Side-chain replacements in a minibinder against endA

A helical phenylalanine sits at the heart of this site on the tRNA-splicing endonuclease (endA) of Methanosarcina mazei, in a hydrophobic patch bordered by charged residues. All structures here are predicted, and each outcome comes from comparing how the modelled interfaces score, with nothing measured.

The target, possibly one domain of the protein: MNLLKTQLKGDRVLAGKEAVAELYKTGYFGRPKDDGLELSLVEAAYLQSRGKLDIELEGKLLGFRAFFEQASLRQQNFELKYIVYKDLKERGYYVQPSAADFRVYPRGSHPGKSAAKIFVHVLSERQPLSVKLLQESVASAENVHKQFILAVVDEESDLTFYEIKSASPKGEMPEPFPAVKADATFLEDRVIAWDAEASGALYSRGFYGKMLDPERLQLSLVESLYLFSRGVIVVRDRKGKIFSFDEFVEKASEIEGSFLRKYSAYKALRDSGHVVKTGFKFGTHFRVYRKVESIEKIPHSEYLVNVIPEDYEFRLPVMSGAVRLANSVRKRMLFAVEKGEEVEYLDIGRVKM

The starting 81-residue binder: SPEVQEEIQKLLKEIQDLAKRAQEMGDPRAARLVQFLARAIKLFLERLLETGDELLLELAKQFIKRLEQRVKQLEQQAEEG

Backbone model:
Amino acid sequence: MNLLKTQLKGDRVLAGKEAVAELYKTGYFGRPKDDGLELSLVEAAYLQSRGKLDIELEGKLLGFRAFFEQASLRQQNFELKYIVYKDLKERGYYVQPSAADFRVYPRGSHPGKSAAKIFVHVLSERQPLSVKLLQESVASAENVHKQFILAVVDEESDLTFYEIKSASPKGEMPEPFPAVKADATFLEDRVIAWDAEASGALYSRGFYGKMLDPERLQLSLVESLYLFSRGVIVVRDRKGKIFSFDEFVEKASEIEGSFLRKYSAYKALRDSGHVVKTGFKFGTHFRVYRKVESIEKIPHSEYLVNVIPEDYEFRLPVMSGAVRLANSVRKRMLFAVEKGEEVEYLDIGRVKM
Amino acid sequence: SPEVQEEIQKLLKEIQDLAKRAQEMGDPRAARLVQFLARAIKLFLERLLETGDELLLELAKQFIKRLEQRVKQLEQQAEEG
């Protein structure tokens, strides 16, 4: 049986018209052109490894090793893309390489039956992942109603897949009570509210802070600024002088690294109707509740949240650890991306393909 | 009171003007801080409209004065550097 002859040119492998019938119509490999079939480098490597075609460069037949080395020089991350392409093909997916990495059809579907529903981007665990580029990729996929999946290849060539979505979390809590003139004092690294009635209402109805005793409420710095900015509390120093917002922010920033970034997410989550508490026990900035009806029966929180700047670059082992921890406690992992005073959310979860 | 409402509108305009001056600086971090502080004072004034508490009005005036001093300092640094 004669194998299909093909030619390596640039970052493509070109085959004659007979390849359309043998490869495209039977398996949807490549892209039909006027004079034949154009294959991506990963498709060509996969088909060569299965004995479906021969590849020539400048009249010389290339074996698999020689072609693989040529492809590696011609395409960034070729080795990682081949590993992912081969795995998805062996799982039974139809996979279409594109200018992005891959368009993938759901199980039981193919190009002749439906549109591709999944975009897959390929990275090594060692490569940084720009949050800005990630947000753009996710938005592009969502604009055309596609799922976005990140395929991470580790040093042993094992694959982990993450689904990444934009999110707009909304809670069901009513507006906080106005407790005008509840006096509070900034002491060391936290704030104490002194008024028993206001403290009780803030704790039992707003789920702010923690009662220091039956009459006094201890507040975190983000909780304090939120309530202070709304006139619910007035914050004083030890000498009784009322903080300005500038003075409060300056002192809080000396105590907490990235205070304003953390606060922007706190405010956004509270403003959208959530109860927000420290996530320290989970290694995150916040744990977030969609609704809490009483202090005596607190439900499981729905989200863990980490706040990141818009120019952030994920280190994939750190991202993987955060996502794994959230899953182990049955929560969603959100990354709150600070853009000025606005916040955009990425929901990152591990999925099985 | 109509007199309090008129004064609050004047203060809101002052805050808006300070935030606009911050946007015209060449320092994005300074502009973001000033806009954050201006929004905090605005929310405080909106609370005053709901409650009519004259203490909040006096505090808002003090906060605006401090913000104006901060904006002047930042503008002066931008001209020197």
């Amino acid at each position: 049986m004669n194998l299909l002859k093909t030619q390596l040119k640039g970052d493509r492998v070109l085959a004659g018209k007979e390849a359309v019938a043998e490869l495209y119509k039977t398996g949807y490999f490549g892209r039909p052109k006027d004079d034949g079939l154009e294959l991506s480098l990963v498709e060509a490597a996969y088909l060569q490894s299965r004995g479906k075609l021969d590849i020539e460069l400048e009249g010389k037949l290339l074996g698999f090793r020689a072609f693989f080395e040529q492809a590696s020089l011609r395409q960034q991350n070729f080795e990682l893309k081949y590993i992912v392409y081969k795995d998805l093909k062996e799982r039974g997916y139809y996979v279409q390489p594109s200018a992005a990495d891959f368009r993938v059809y759901p199980r039981g579907s193919h190009p002749g039956k439906s549109a591709a529903k999944i975009f897959v981007h390929v990275l090594s665990e060692r490569q940084p992942l720009s949050v800005k580029l990630l947000q753009e990729s996710v938005a592009s996929a969502e604009n055309v109603h596609k799922q976005f999946i990140l395929a991470v290849v580790d040093e042993e060539s094992d694959l982990t897949f993450y689904e990444i979505k934009s999110a707009s979390p909304k809670g069901e809590m009513p507006e906080p009570f106005p407790a005008v003139k509840a006096d509070a004092t900034f002491l060391e690294d936290r704030v104490i509210a002194w008024d028993a009635e206001a403290s009780g209402a803030l704790y039992s109805r707003g789920f702010y802070g923690k009662m220091l005793d039956p009459e006094r409420l201890q507040l975190s710095l983000v909780e304090s600024l939120y309530l202070f900015s709304r006139g619910v509390i007035v914050v004083r120093d030890r000498k009784g002088k009322i903080f300005s917002f500038d003075e409060f922010v300056e002192k809080a920033s000396e105590i907490e690294g990235s205070f304003l970034r953390k606060y922007s997410a706190y405010k956004a989550l509270r403003d959208s109707g959530h109860v927000v508490k420290t996530g320290f026990k989970f290694g995150t900035h916040f744990r977030v509740y969609r609704k809490v009806e009483s202090i005596e029966k607190i439900p499981h929180s729905e989200y863990l949240v980490n706040v990141i700047p818009e120019d952030y670059e994920f280190r994939l082992p750190v991202m993987s650890g955060a996502v794994r921890l959230a899953n182990s406690v049955r929560k969603r992992m959100l990354f709150a991306v600070e853009k000025g005073e606005e916040v955009e959310y990425l929901d990152i979860g591990r999925v099985k393909m | 009171s109509p007199e309090v409402q008129e004064e609050i509108q004047k203060l809101l305009k002052e805050i808006q003007d300070l935030a606009k001056r911050a946007q015209e600086m060449g320092d994005p971090r300074a502009a973001r801080l000033v806009q954050f502080l201006a929004r905090a004072i605005k929310l405080f004034l909106e609370r005053l409209l709901e409650t009519g508490d004259e203490l909040l009005l006096e505090l808002a005036k003090q906060f605006i004065k401090r913000l104006e001093q901060r904006v002047k300092q930042l503008e002066q640094q931008a001209e020197e550097g």

That phenylalanine is target Phe245. The starting binder covers it with Leu37, Ala40, Ile41 and Phe44 from helix 2 and Phe63 from helix 3. Each mutant is made from the running best, initially this design, and compared with it.

The first mutant combines Ala40Val and Phe44Leu, and it scores below the running best. Both original residues rest on target Phe245, and Phe44 also touches target Gly231 and forms a backbone hydrogen bond with Ser229. The mutant cannot be placed reliably on the target, so its contacts are unknown and neither replacement can be blamed alone. Both are dropped.

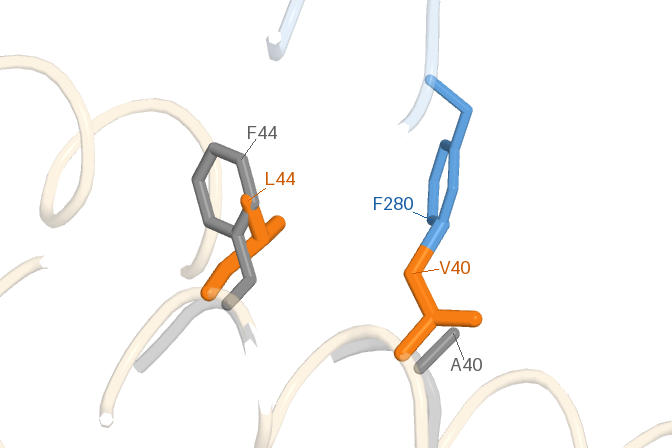
Ala40Val and Phe44Leu near target Phe280, with the old binder laid onto the new pose, old side chains in gray, new ones in orange and the target in blue. Only one of the repeated predictions is pictured each time, with dashes for its possible hydrogen bonds; the text follows the consensus of the predictions, so the two can differ.

Arg39Met with Arg47Lys, both in helix 2, scores about level and is not kept. Met39 gives up a salt bridge to target Glu341. Lys47 still lies against target Arg230 but loses the hydrogen bond to the backbone of Pro178. These polar links appear dispensable, at least in this combination.

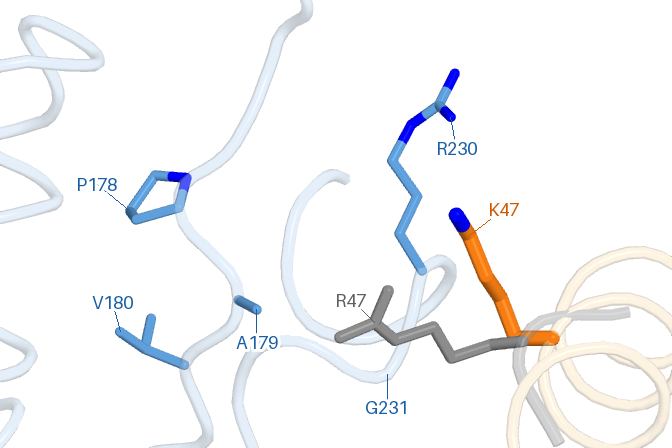
Arg47Lys beside target Pro178, Ala179, Val180, Arg230 and Gly231.

Together, Arg39Met, Ala40Ile and Leu43Glu in helix 2 score far above the running best. Met39 leaves target Glu341 to lie against Tyr263 and Lys267. Ile40 keeps alanine's contact with target Phe245 and also reaches Leu225. Where Leu43 only grazed the target, Glu43 forms a salt bridge with its Arg230. Fuller hydrophobic packing and a complementary charge plausibly both help, though their shares cannot be separated. All three replacements are carried forward.

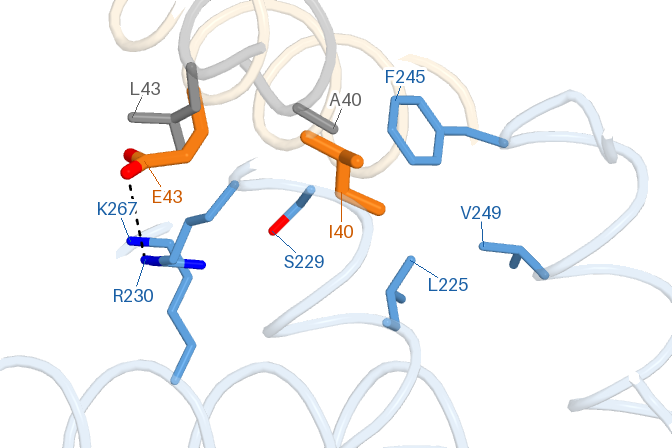
Ala40Ile and Leu43Glu among target Leu225, Ser229, Arg230, Phe245, Val249 and Lys267.

Phe44Val scores far below the new running best and is discarded. Valine still touches target Ser229 and Phe245, but the backbone hydrogen bond to Ser229 disappears. Binder Leu37 also comes off Phe245, and binder Asp53 and Leu56 stop packing against target Lys181. The ring may therefore help seat the surrounding binder.

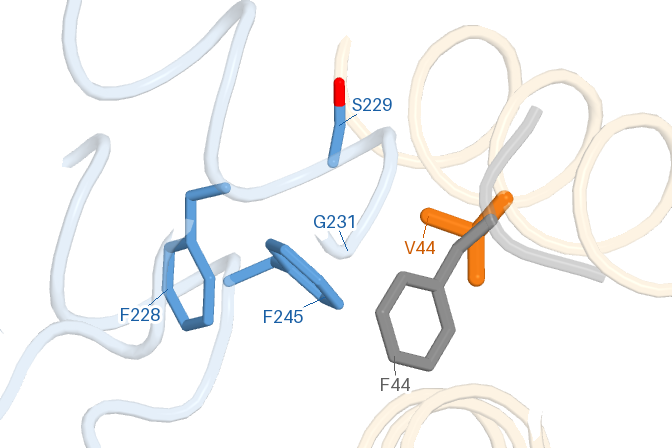
Phe44Val with target Phe228, Ser229, Gly231 and Phe245.

With Arg29Leu in helix 2, the design scores below the running best, so arginine stays. Neither side chain makes a steady target contact. The salt bridge from binder Asp53 to target Lys181 is lost, but the local contacts do not explain why.

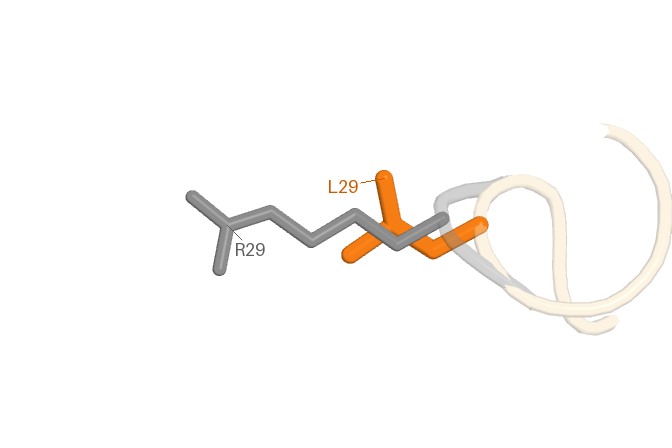
Arg29Leu, with no target residue close enough to draw.

Pairing Leu33Ile with Gln35Arg in helix 2 leaves the score essentially unchanged, and the pair is set aside. Leu33 brushes target Val249 and Leu260, while Ile33 brushes only Leu260. Arg35 turns a glancing contact with target Glu341 into a salt bridge, but binder Phe36 loses its packing against target Leu225. The gain and loss may cancel.

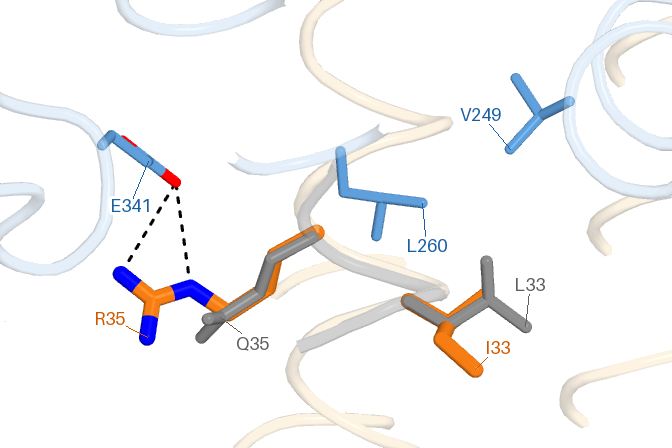
Leu33Ile and Gln35Arg near target Val249, Leu260 and Glu341.

Leu33Ile alone scores slightly above the running best and is kept. The leucine's faint contacts give way to no steady contact at all, so the interface offers no clear reason for this small gain.

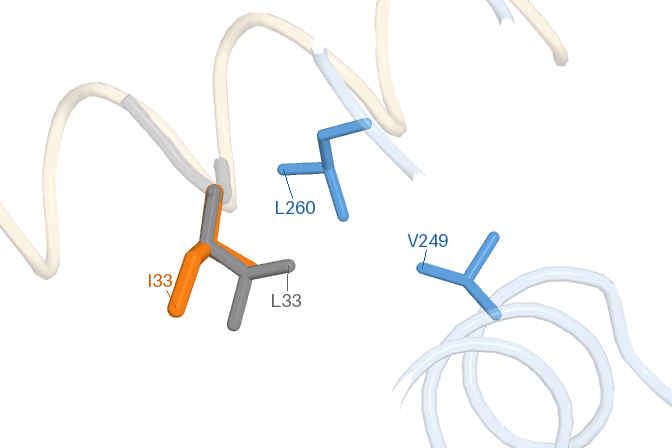
Leu33Ile near target Val249 and Leu260.

In helix 3, Phe63Val scores far below the running best. The phenylalanine lies against target Ser244 and Phe245, whereas valine touches Ser244 and Asp246 and misses Phe245. Binder Leu37 and Ile41 lose Phe245 as well. The large ring probably holds together a hydrophobic cluster that valine is too short to complete, and Phe63 is retained.

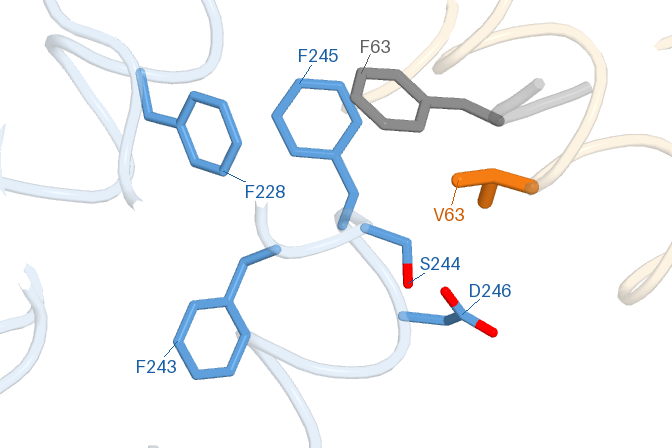
Phe63Val with target Phe228, Phe243, Ser244, Phe245 and Asp246.

The helix 2 mutant Leu49Met scores on a par with the running best and is not adopted. This fits an exchange of similar hydrophobic residues, neither of which steadily touches the target.

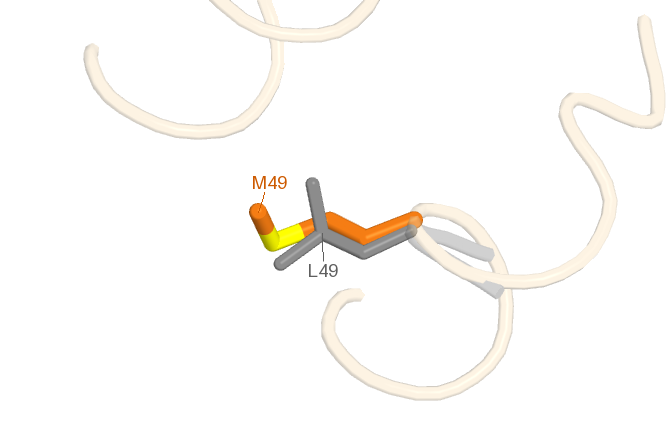
Leu49Met, with no target residue near enough to show.

Gln5Glu in helix 1 plus Gln35Arg in helix 2 also scores about the same, and neither is kept. Position 5 has no steady target contact before or after. Arg35 only skims target Gly340 and Glu341, much as glutamine skimmed Glu341, so its earlier salt bridge looks unreliable.

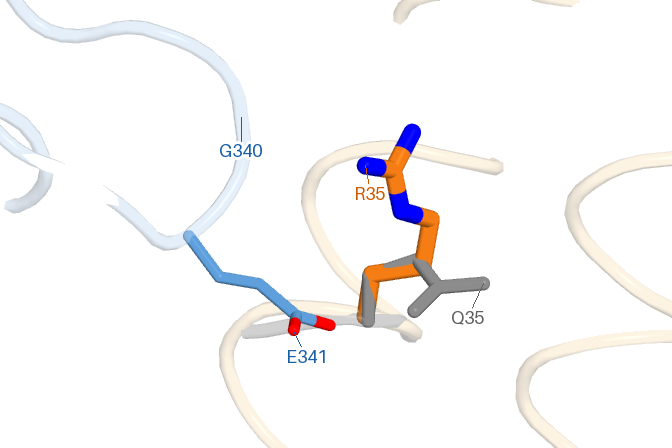
Gln35Arg beside target Gly340 and Glu341.

Combining Met25Leu in a loop with Gln35Arg and Met39Leu makes no real difference to the score. Position 25 stays off the interface, and Arg35 again only grazes target Glu341. Leu39 rests on Glu341 where methionine rested on target Lys267, and binder Glu43 loses its packing against target Arg230. This edge of the site seems tolerant, and the running best stands.

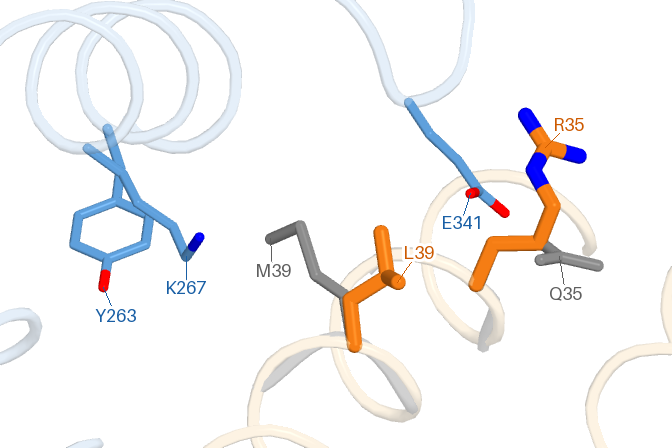
Met39Leu and Gln35Arg with target Tyr263, Lys267 and Glu341.

Leu55Phe in helix 3 scores slightly above the running best. Leucine hardly reaches target Lys181, while phenylalanine lies against both Lys181 and Ile242 in the target's loops. The larger ring likely covers more of the isoleucine and of the lysine's hydrocarbon stem. This replacement is carried forward.

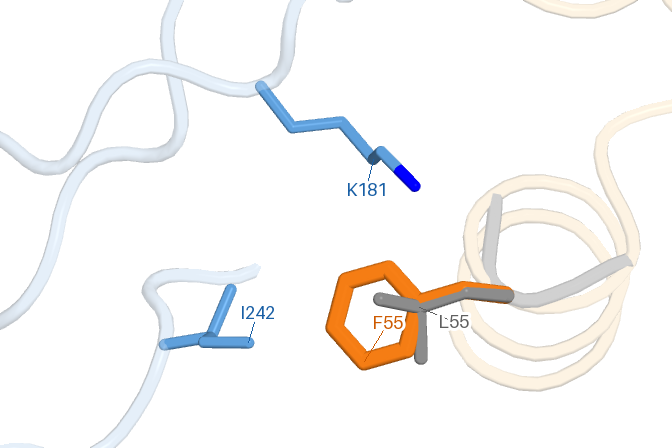
Leu55Phe with target Lys181 and Ile242.

With Phe44Thr, the design scores slightly below the running best, so phenylalanine remains. Threonine loses the packing against target Ser229 and Phe245, but keeps the backbone hydrogen bond and adds a side-chain hydrogen bond to the Ser229 backbone. That polar anchoring may be why it costs less than the similarly sized valine did. The backbone bond alone is unlikely to explain the difference, since the Arg39Met and Arg47Lys mutant lost it without penalty.

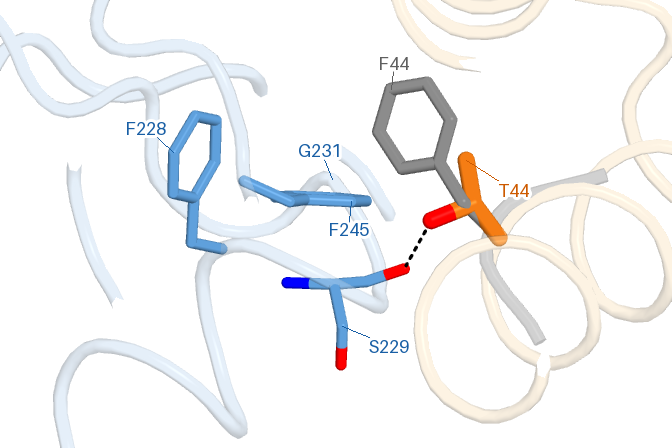
Phe44Thr with target Phe228, Ser229, Gly231 and Phe245.

Arg32Tyr in helix 2 scores below the running best and is dropped. Both side chains lie against target Leu260, but tyrosine exchanges the salt bridge to target Glu338 for packing and a hydrogen bond. A positive charge seems to suit that glutamate better than a neutral hydroxyl does.

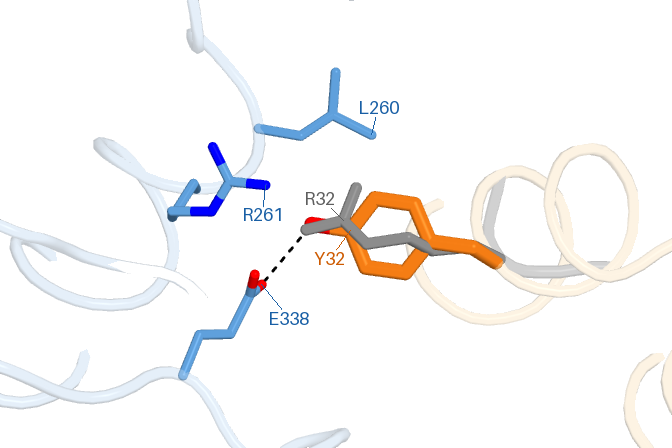
Arg32Tyr with target Leu260, Arg261 and Glu338.

The best design overall carries Leu33Ile, Arg39Met, Ala40Ile, Leu43Glu and Leu55Phe. It scores far above the start, and its interface is predicted with confidence.

Its sequence: SPEVQEEIQKLLKEIQDLAKRAQEMGDPRAARIVQFLAMIIKEFLERLLETGDEFLLELAKQFIKRLEQRVKQLEQQAEEG

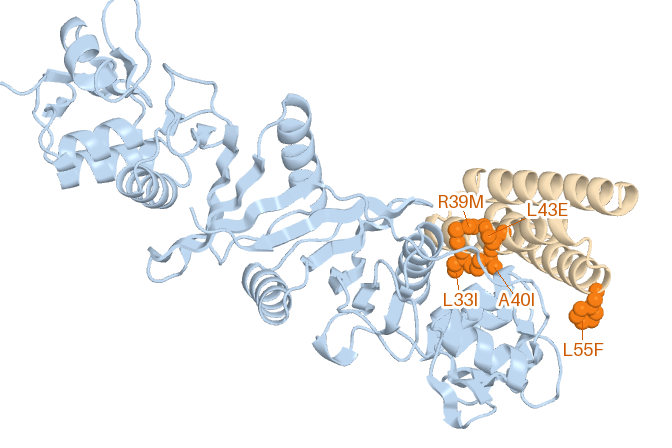
The whole final complex, with the target in pale blue, the binder in pale orange and side chains that differ from the start as orange spheres.

The predictions favor a binder that surrounds target Phe245 with substantial hydrophobic side chains: Leu37, Ile40, Ile41, Phe44 and Phe63. Binder Phe36 extends this patch over target Leu225, Val249, Leu260 and Tyr263, and an aromatic residue at binder position 55 adds a little against target Lys181 and Ile242.

Around that core, they favor complementary charges. Binder Arg32 pairs with target Glu338, and binder Glu43 with target Arg230, although the benefit of Glu43 is seen only together with Met39 and Ile40. Binder Asp53 meets target Lys181 and binder Arg66 meets target Asp246 and Glu247, but neither position is tested directly.

The predictions argue most strongly against valine at binder position 44 or 63, and also against tyrosine at 32 and, for unclear reasons, leucine at 29. Reaching for target Glu341 with an arginine at binder position 35 brings no predicted gain in any combination tried.